Minibinder mutants against a gammaproteobacterial coiled coil domain-containing protein

Target sequence: MSLKDTLIQKLETQVESWESRLETLRAQFNEYKAKAENHQATEELKEKTAKRIADLKEDIDTARTRLEELRASGESRLSELKSKVEDFLNRRS

Starting binder sequence: SLALPGESPRQRALRQIIALTIAVEELADKPGKTEDERRAILEEAASSAGMSKRDVRRALAVIRRNYSRFPRFARRGLEQVDALERIAA

Structure prediction before any mutation:
């Protein structure tokens, strides 16, 4: 499997993972919220959940942009894109 | 552990699972954290959600079960659950 195909597969797998985790988190919070009567007690959890969902959506969007770049790239750009994709997926500090 | 007004035992467990899931997700997406950093994140999430050590262990078991339904896509999450279970032991 080529380097380009490997990077595409890594990103697609990560997107599927993030989409699954986002769906699960959203469903769990909707179940919790639907039965909670104490509005003040749920606000911190609502804010943290919304932030996590927004972060997941941002990461999915970035990954889809990298997929577009990879699919359109020729070999001359592939080394640069490899570094960008790996740094993105590893989130090295 | 502390139930909120009008909160059932199931709602309390779900709130605790959600709070700890968010911590696991953050750690899974930022794999360079040390054990001390992981412990601090776990302890903060547990404190904020009013969880005893027993509550944390129970919630991690549920989170592992949820990730195990999607093992192909959940490798980093399962690795963080493993690490946090050792911390919470």
């Amino acid at each position: 499997m080529s380097l380009k195909d490997t990077l595409i597969q890594k990103l697609e797998t990560q997107v599927e993972s993030w989409e699954s985790r986002l769906e699960t988190l959203r469903a769990q919070f909707n179940e919790y919220k639907a039965k909670a009567e104490n509005h003040q007690a749920t606000e911190e959890l609502k804010e943290k959940t919304a932030k996590r969902i927004a972060d997941l959506k941002e990461d999915i969007d970035t990954a889809r942009t990298r997929l577009e770049e990879l699919r359109a790239s020729g070999e001359s750009r592939l080394s640069e894109l490899k570094s960008k994709v790996e740094d993105f997926l590893n989130r090295r500090s | 552990s502390l139930a909120l007004p009008g909160e059932s035992p199931r709602q309390r467990a779900l709130r605790q699972i959600i709070a700890l899931t968010i911590a696991v997700e953050e750690l899974a997406d930022k794999p360079g954290k040390t054990e001390d950093e992981r412990r601090a994140i776990l302890e903060e999430a547990a404190s904020s959600a009013g969880m005893s050590k027993r509550d944390v262990r129970r919630a991690l078991a549920v989170i592992r079960r949820n990730y195990s339904r999607f093992p192909r896509f959940a490798r980093r999450g399962l690795e963080q659950v493993d690490a946090l279970e050792r911390i919470a032991a």

The site on this coiled coil protein was a long, mostly helical surface. Helix 1 of the 89-residue binder lay across target Leu25, Phe29, Tyr32 and Leu45, with salt bridges to target Glu31 at one end and Arg21 and Arg52 at the other. Binder helices 3 and 4 met a more polar stretch, from target Thr13 to Arg21. All structures here, and all gains, losses and ties, are computational estimates rather than measurements.

With alanine in place of binder Ile22, predicted affinity fell far below that of the starting design. From helix 1, the isoleucine had rested against target Leu25, Lys48, Thr49 and Arg52, whereas the mutant could not be placed reliably. A methyl group was probably too small for that space.

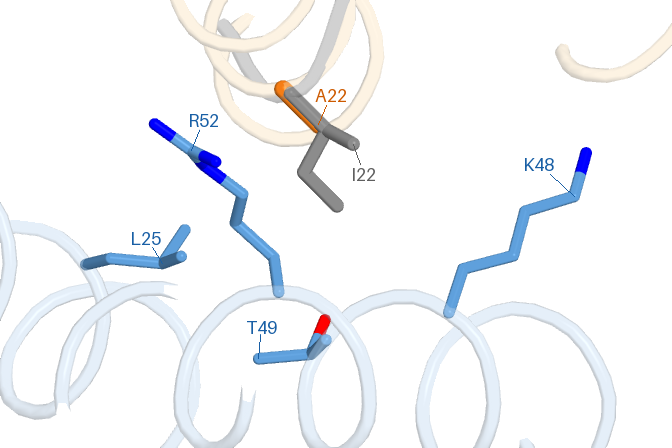
Alanine (orange) in place of binder Ile22 (gray), overlaid on the earlier pose, with target Leu25, Lys48, Thr49 and Arg52 (blue). These views use one predicted model apiece and draw its polar contacts as dashes; the text goes by what most predictions agree on, which may be fewer bonds.

Per the model, serine in place of Ala74, in binder helix 4, probably boosted affinity. The alanine had only grazed target Ser17, while the serine hydrogen-bonded to target Arg21. The binder also shifted, bringing its Ile18, Arg69 and Phe70 onto target Leu25, Ser20 and Glu16, respectively, and giving up the salt bridge from its Asp29 to target Arg21. The gain may have come from the hydroxyl, the new seating or both. This mutation was carried forward.

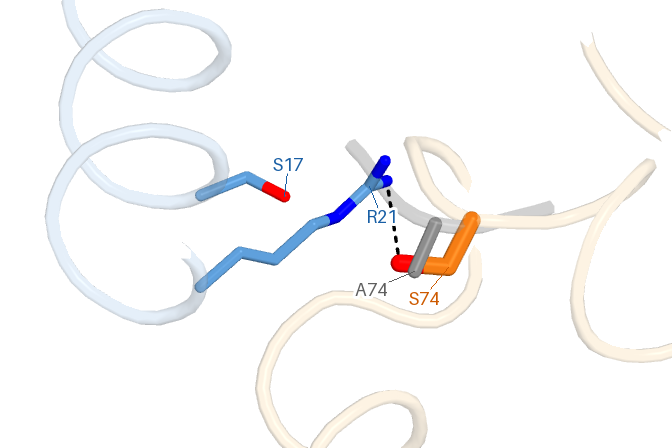
Serine in place of binder Ala74, with the old binder overlaid on the new pose, near target Ser17 and Arg21.

The binder bearing aspartate in place of Phe70 was predicted to fall far short of the best design so far. This loop phenylalanine had covered target Thr13, Glu16 and Ser17. The aspartate instead hydrogen-bonded to target Ser20 in a shifted pose, and binder Arg69 lost its own bond to that serine. A small polar group apparently could not replace the ring's broad contact.

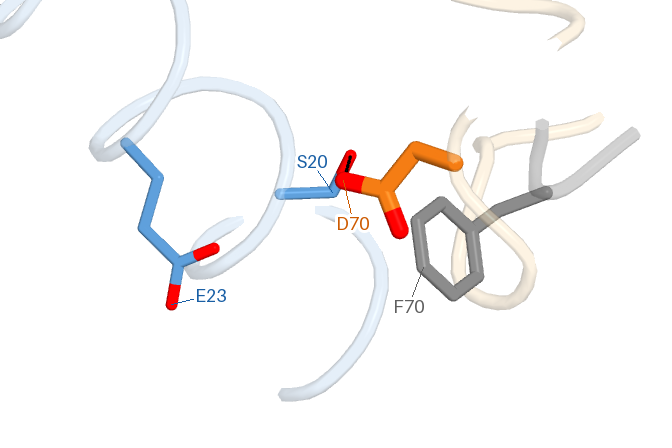
Aspartate in place of binder Phe70, with the old binder overlaid on the new pose, near target Ser20 and Glu23.

My reading of the prediction was that tyrosine in place of binder Glu7 greatly weakened binding. The loop glutamate had hydrogen-bonded to target Tyr32, and the mutant gave no trustworthy complex. A carboxylate is a good acceptor for a tyrosine hydroxyl, and a bulky ring may have been unable to reproduce that geometry.

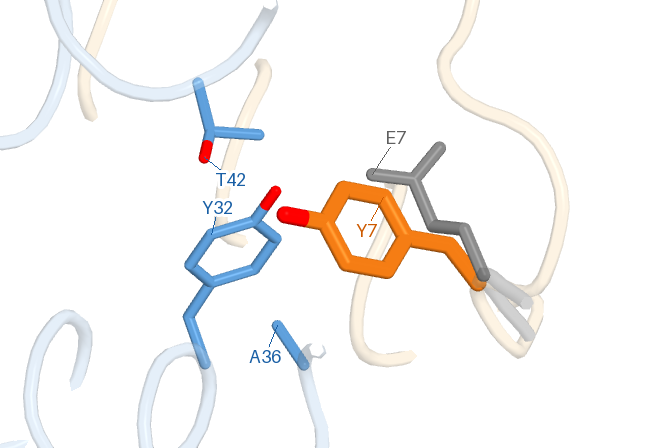
Tyrosine in place of binder Glu7, overlaid on the earlier pose, with target Tyr32, Ala36 and Thr42.

For the mutant with glutamate in place of Ile18, in helix 1, computed affinity dropped sharply. The isoleucine had nestled among target Leu25, Gln28, Phe29 and Leu45, and no dependable binding mode emerged after the change. Burying a charge in this largely hydrophobic patch was the likely cost.

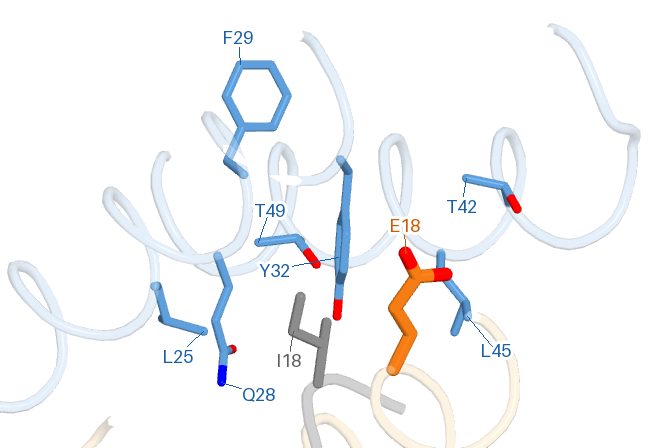
Glutamate in place of binder Ile18, with target Leu25, Gln28, Phe29 and Leu45.

According to the model, aspartate in place of Gln11, in binder helix 1, probably left affinity about the same. The glutamine had lain against target Tyr32 and Lys35 and hydrogen-bonded to the lysine's backbone. The aspartate kept only the lysine as a partner but formed a salt bridge with it, plausibly an even trade. Gln11 was retained.

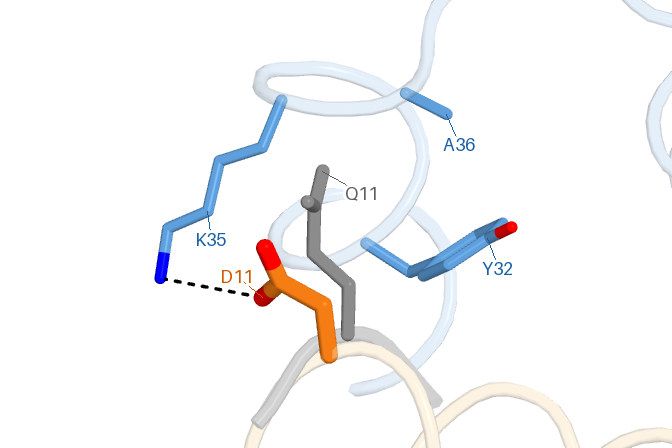
Aspartate in place of binder Gln11, with target Tyr32, Lys35 and Ala36.

The binder with threonine in place of Pro5 did far worse in the prediction than the best design so far. The loop proline had just brushed target His39, and the threonine made a backbone hydrogen bond to it. Farther off, binder Leu14, Ile18 and Arg69 lost contacts, though Phe70 reached target Ser20. Proline's rigidity may have mattered, since the local contacts did not explain the drop.

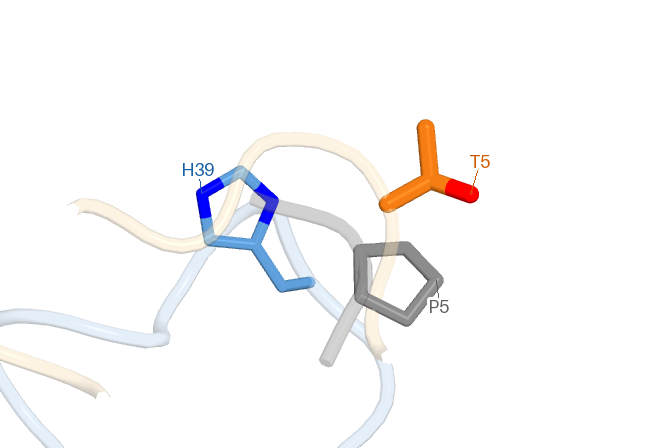
Threonine in place of binder Pro5, beside target His39.

My expectation from the model was that glutamine in place of binder Leu14 weakened binding. This helix 1 leucine had spanned target Gln28, Glu31 and Tyr32. The glutamine stayed against the tyrosine and hydrogen-bonded to the glutamate but let go of target Gln28. Polar residues offer carbon surfaces too, and leucine seemed to fit these better.

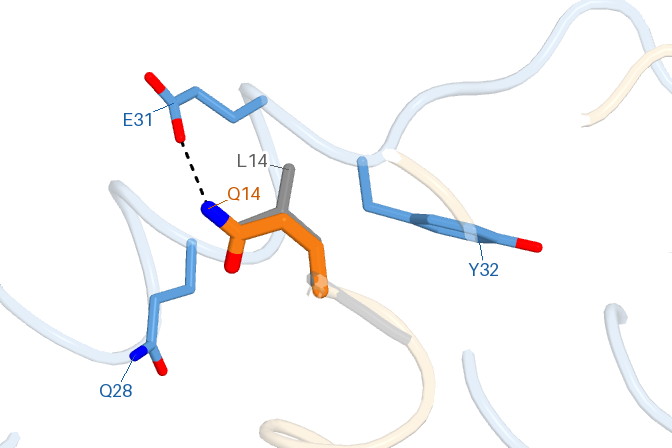
Glutamine in place of binder Leu14, with target Gln28, Glu31 and Tyr32.

With methionine in place of binder Ile18, predicted affinity stayed roughly level with the best design so far. The methionine kept target Gln28, Phe29 and Leu45, lost Leu25 and reached Tyr32 and Thr49. A flexible hydrophobic chain could apparently adapt to the patch, but the wider reach brought no clear benefit, and isoleucine stayed.

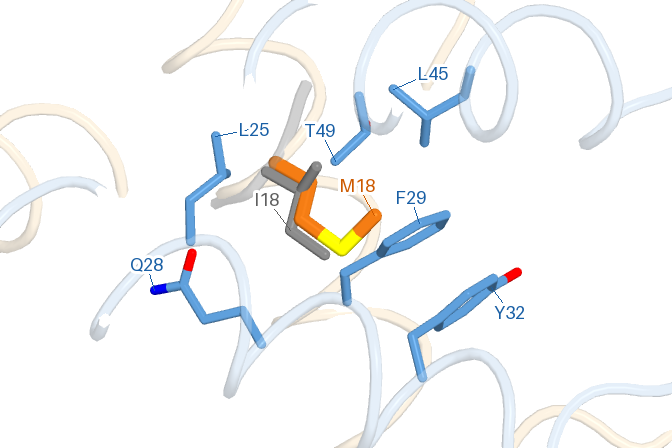
Methionine in place of binder Ile18, with target Leu25, Gln28, Phe29, Tyr32, Leu45 and Thr49.

Per the model, tryptophan in place of binder Ile22 probably lowered affinity a great deal. Isoleucine had fitted against target Lys48, Thr49 and Arg52, but the mutant's placement was uncertain. Taken with the alanine result, this suggested a space suited to a medium-sized side chain.

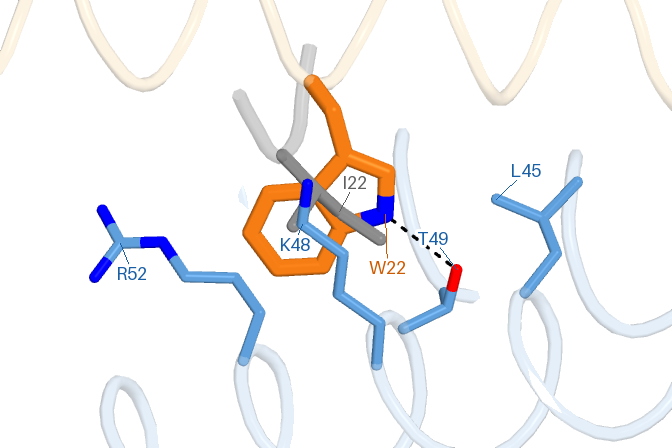
Tryptophan in place of binder Ile22, with target Leu45, Lys48, Thr49 and Arg52.

The binder bearing phenylalanine in place of Ile18 was computed to trail the best design so far by a wide margin. No convincing complex formed to show what became of the contacts with target Leu25, Gln28, Phe29 and Leu45. Since methionine was tolerated, I suspected the ring was too rigid and wide.

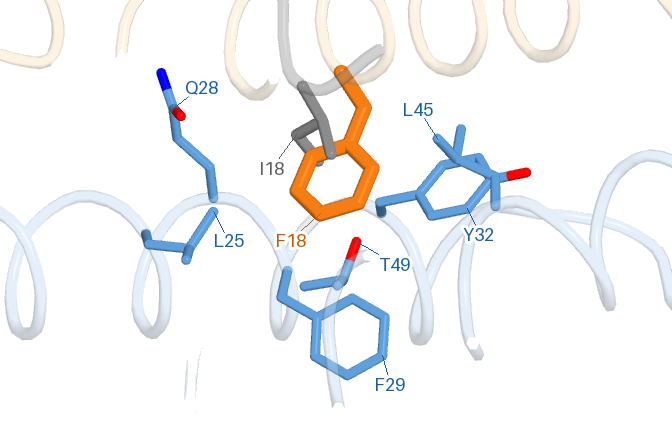
Phenylalanine in place of binder Ile18, with target Leu25, Gln28, Phe29 and Leu45.

I took the prediction to mean that leucine in place of Tyr67, in binder helix 3, severely weakened binding. The tyrosine had leaned on target Arg21, and the mutant had no well-defined position on the target. Aromatic rings pair well with arginine, an interaction the shorter, aliphatic leucine probably could not supply.

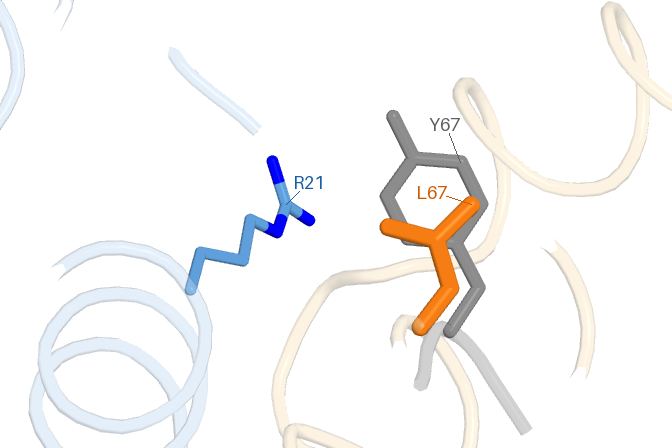
Leucine in place of binder Tyr67, overlaid on the earlier pose, with target Arg21.

For the mutant with phenylalanine in place of Leu14, modelled affinity fell steeply. Of the leucine's target partners, Gln28, Glu31 and Tyr32, the ring kept only Glu31. Binder Glu7 and Gln11 also came away from target Tyr32, and Gln11 lost its bond to the backbone of target Lys35, as though the extra bulk had pried that region apart.

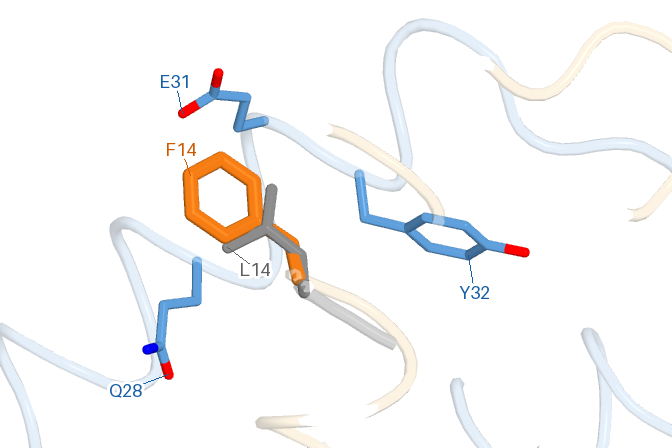
Phenylalanine in place of binder Leu14, with target Gln28, Glu31 and Tyr32.

By the model's estimate, valine in place of Ile17, in binder helix 1, probably cut affinity heavily. Both side chains only skimmed target Gln28, so direct contact did not explain it. Binder Ile18, Arg69 and Phe70 lost contacts while Phe73 gained a backbone hydrogen bond to target Ser17, hinting at an indirect effect on how the helices sat.

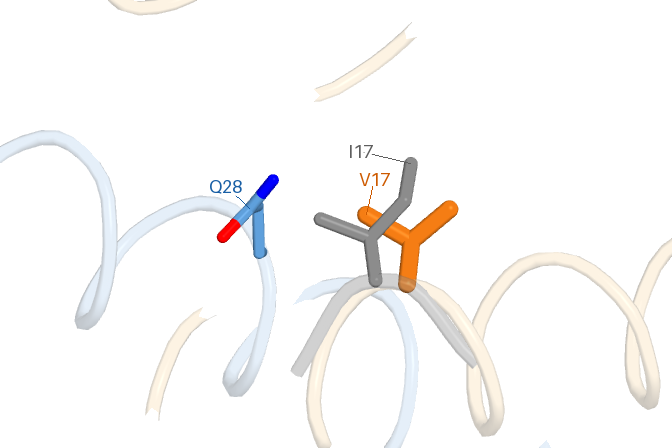
Valine in place of binder Ile17, near target Gln28.

The binder bearing glutamate in place of Phe73, in helix 4, was predicted to outperform the best design so far. Like the phenylalanine, it lay against target Thr13 and Gln14 and made a backbone hydrogen bond to target Arg21. It also touched target Ser17, while binder Ile22 lost target Thr49. Glutamate may have better suited this polar surface, though no salt bridge appeared. The mutation was carried forward alongside Ser74.

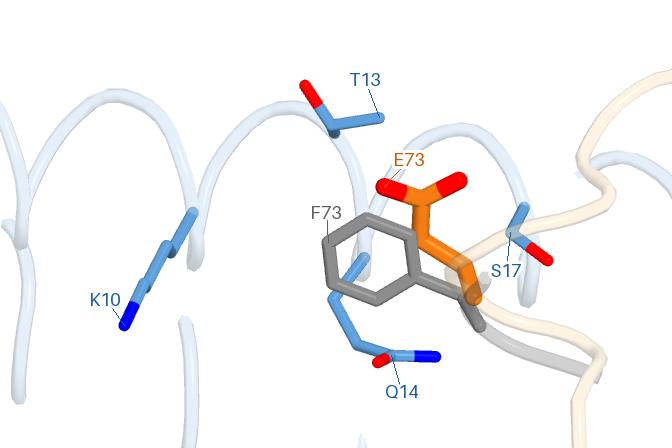
Glutamate in place of binder Phe73, with target Lys10, Thr13, Gln14 and Ser17.

My reading of the model was that threonine in place of binder Ile22 weakened binding drastically. Both residues contacted target Lys48. Binder Ile18 lost target Leu25, but that had also happened without penalty in the Gln11 mutant, so the contacts explained little. Threonine may have been too small and polar.

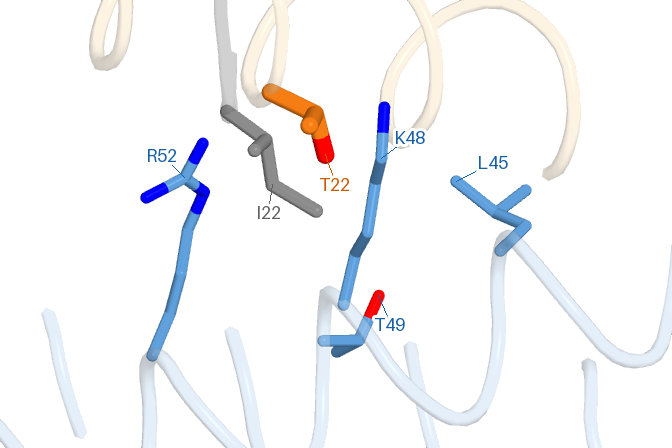
Threonine in place of binder Ile22, with target Leu45, Lys48, Thr49 and Arg52.

With leucine in place of binder Phe70, predicted affinity sank far below the best design so far. The ring had rested on target Glu16 and Ser17, whereas leucine hardly reached target Ser17, Ser20 and Arg21. Binder Ile18, Arg69 and Glu73 lost contacts too. With aspartate also disfavored, the ring's size and flatness seemed to matter more than hydrophobicity alone.

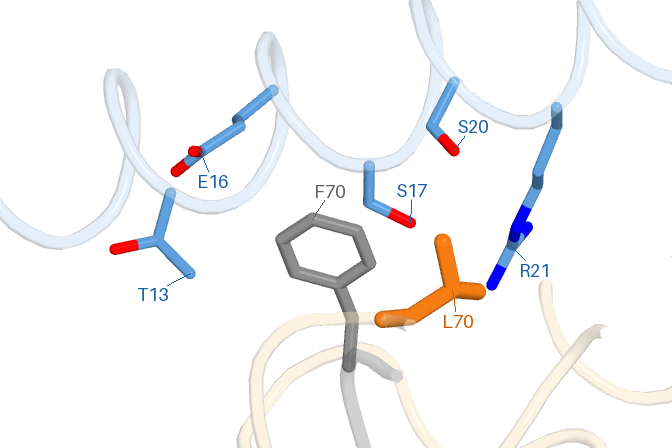
Leucine in place of binder Phe70, with target Glu16, Ser17, Ser20 and Arg21.

Per the model, phenylalanine in place of binder Leu14, now in the design carrying Glu73, probably lowered affinity. This time the ring kept the leucine's contacts with target Gln28, Glu31 and Tyr32. That fitted a milder penalty than before but left the loss itself unexplained.

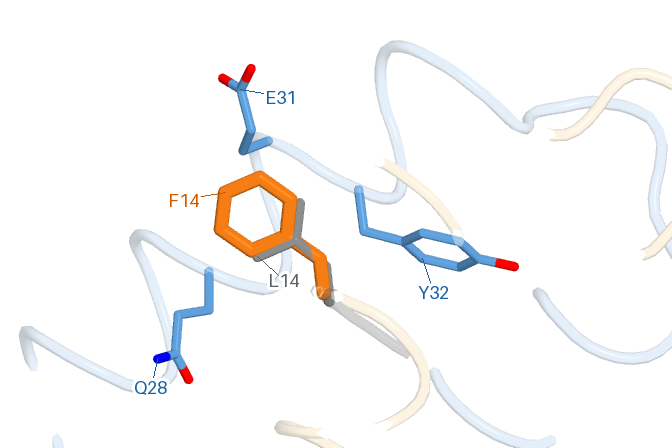
Phenylalanine in place of Leu14 in the Glu73 binder, with target Gln28, Glu31 and Tyr32.

The best design overall carried glutamate in place of Phe73 and serine in place of Ala74. It was predicted to be far better than the start, with a confidently modelled interface.

Its sequence: SLALPGESPRQRALRQIIALTIAVEELADKPGKTEDERRAILEEAASSAGMSKRDVRRALAVIRRNYSRFPRESRRGLEQVDALERIAA

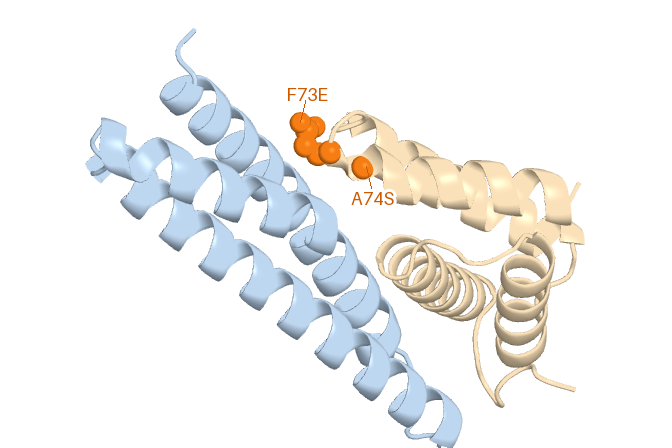
The whole complex, with the target pale blue, the binder pale orange and the changed binder side chains, Glu73 and Ser74, as orange spheres.

Against this target, the predictions favored medium-sized hydrophobic side chains along binder helix 1: Leu14 against target Gln28, Glu31 and Tyr32, isoleucine or methionine at position 18 against target Phe29 and Leu45, and Ile22 against target Lys48. Around them, they favored binder Glu7 bonding to target Tyr32, and accepted glutamine or aspartate at position 11 beside target Lys35. Salt bridges from binder Arg10 to target Glu31, and from binder Glu25 and Asp29 to target Arg52, persisted, though those binder positions were never varied.

Facing target Thr13 through Arg21, the predictions favored aromatic rings at binder positions 67 and 70, glutamate at 73 and a small hydrogen-bonding serine at 74. They argued against aromatic or polar replacements at binder positions 14, 18 and 22, against shrinking Ile22 or giving up the rings of Tyr67 and Phe70, and against treating binder Pro5 and Ile17 as free to change merely because they touched the target lightly.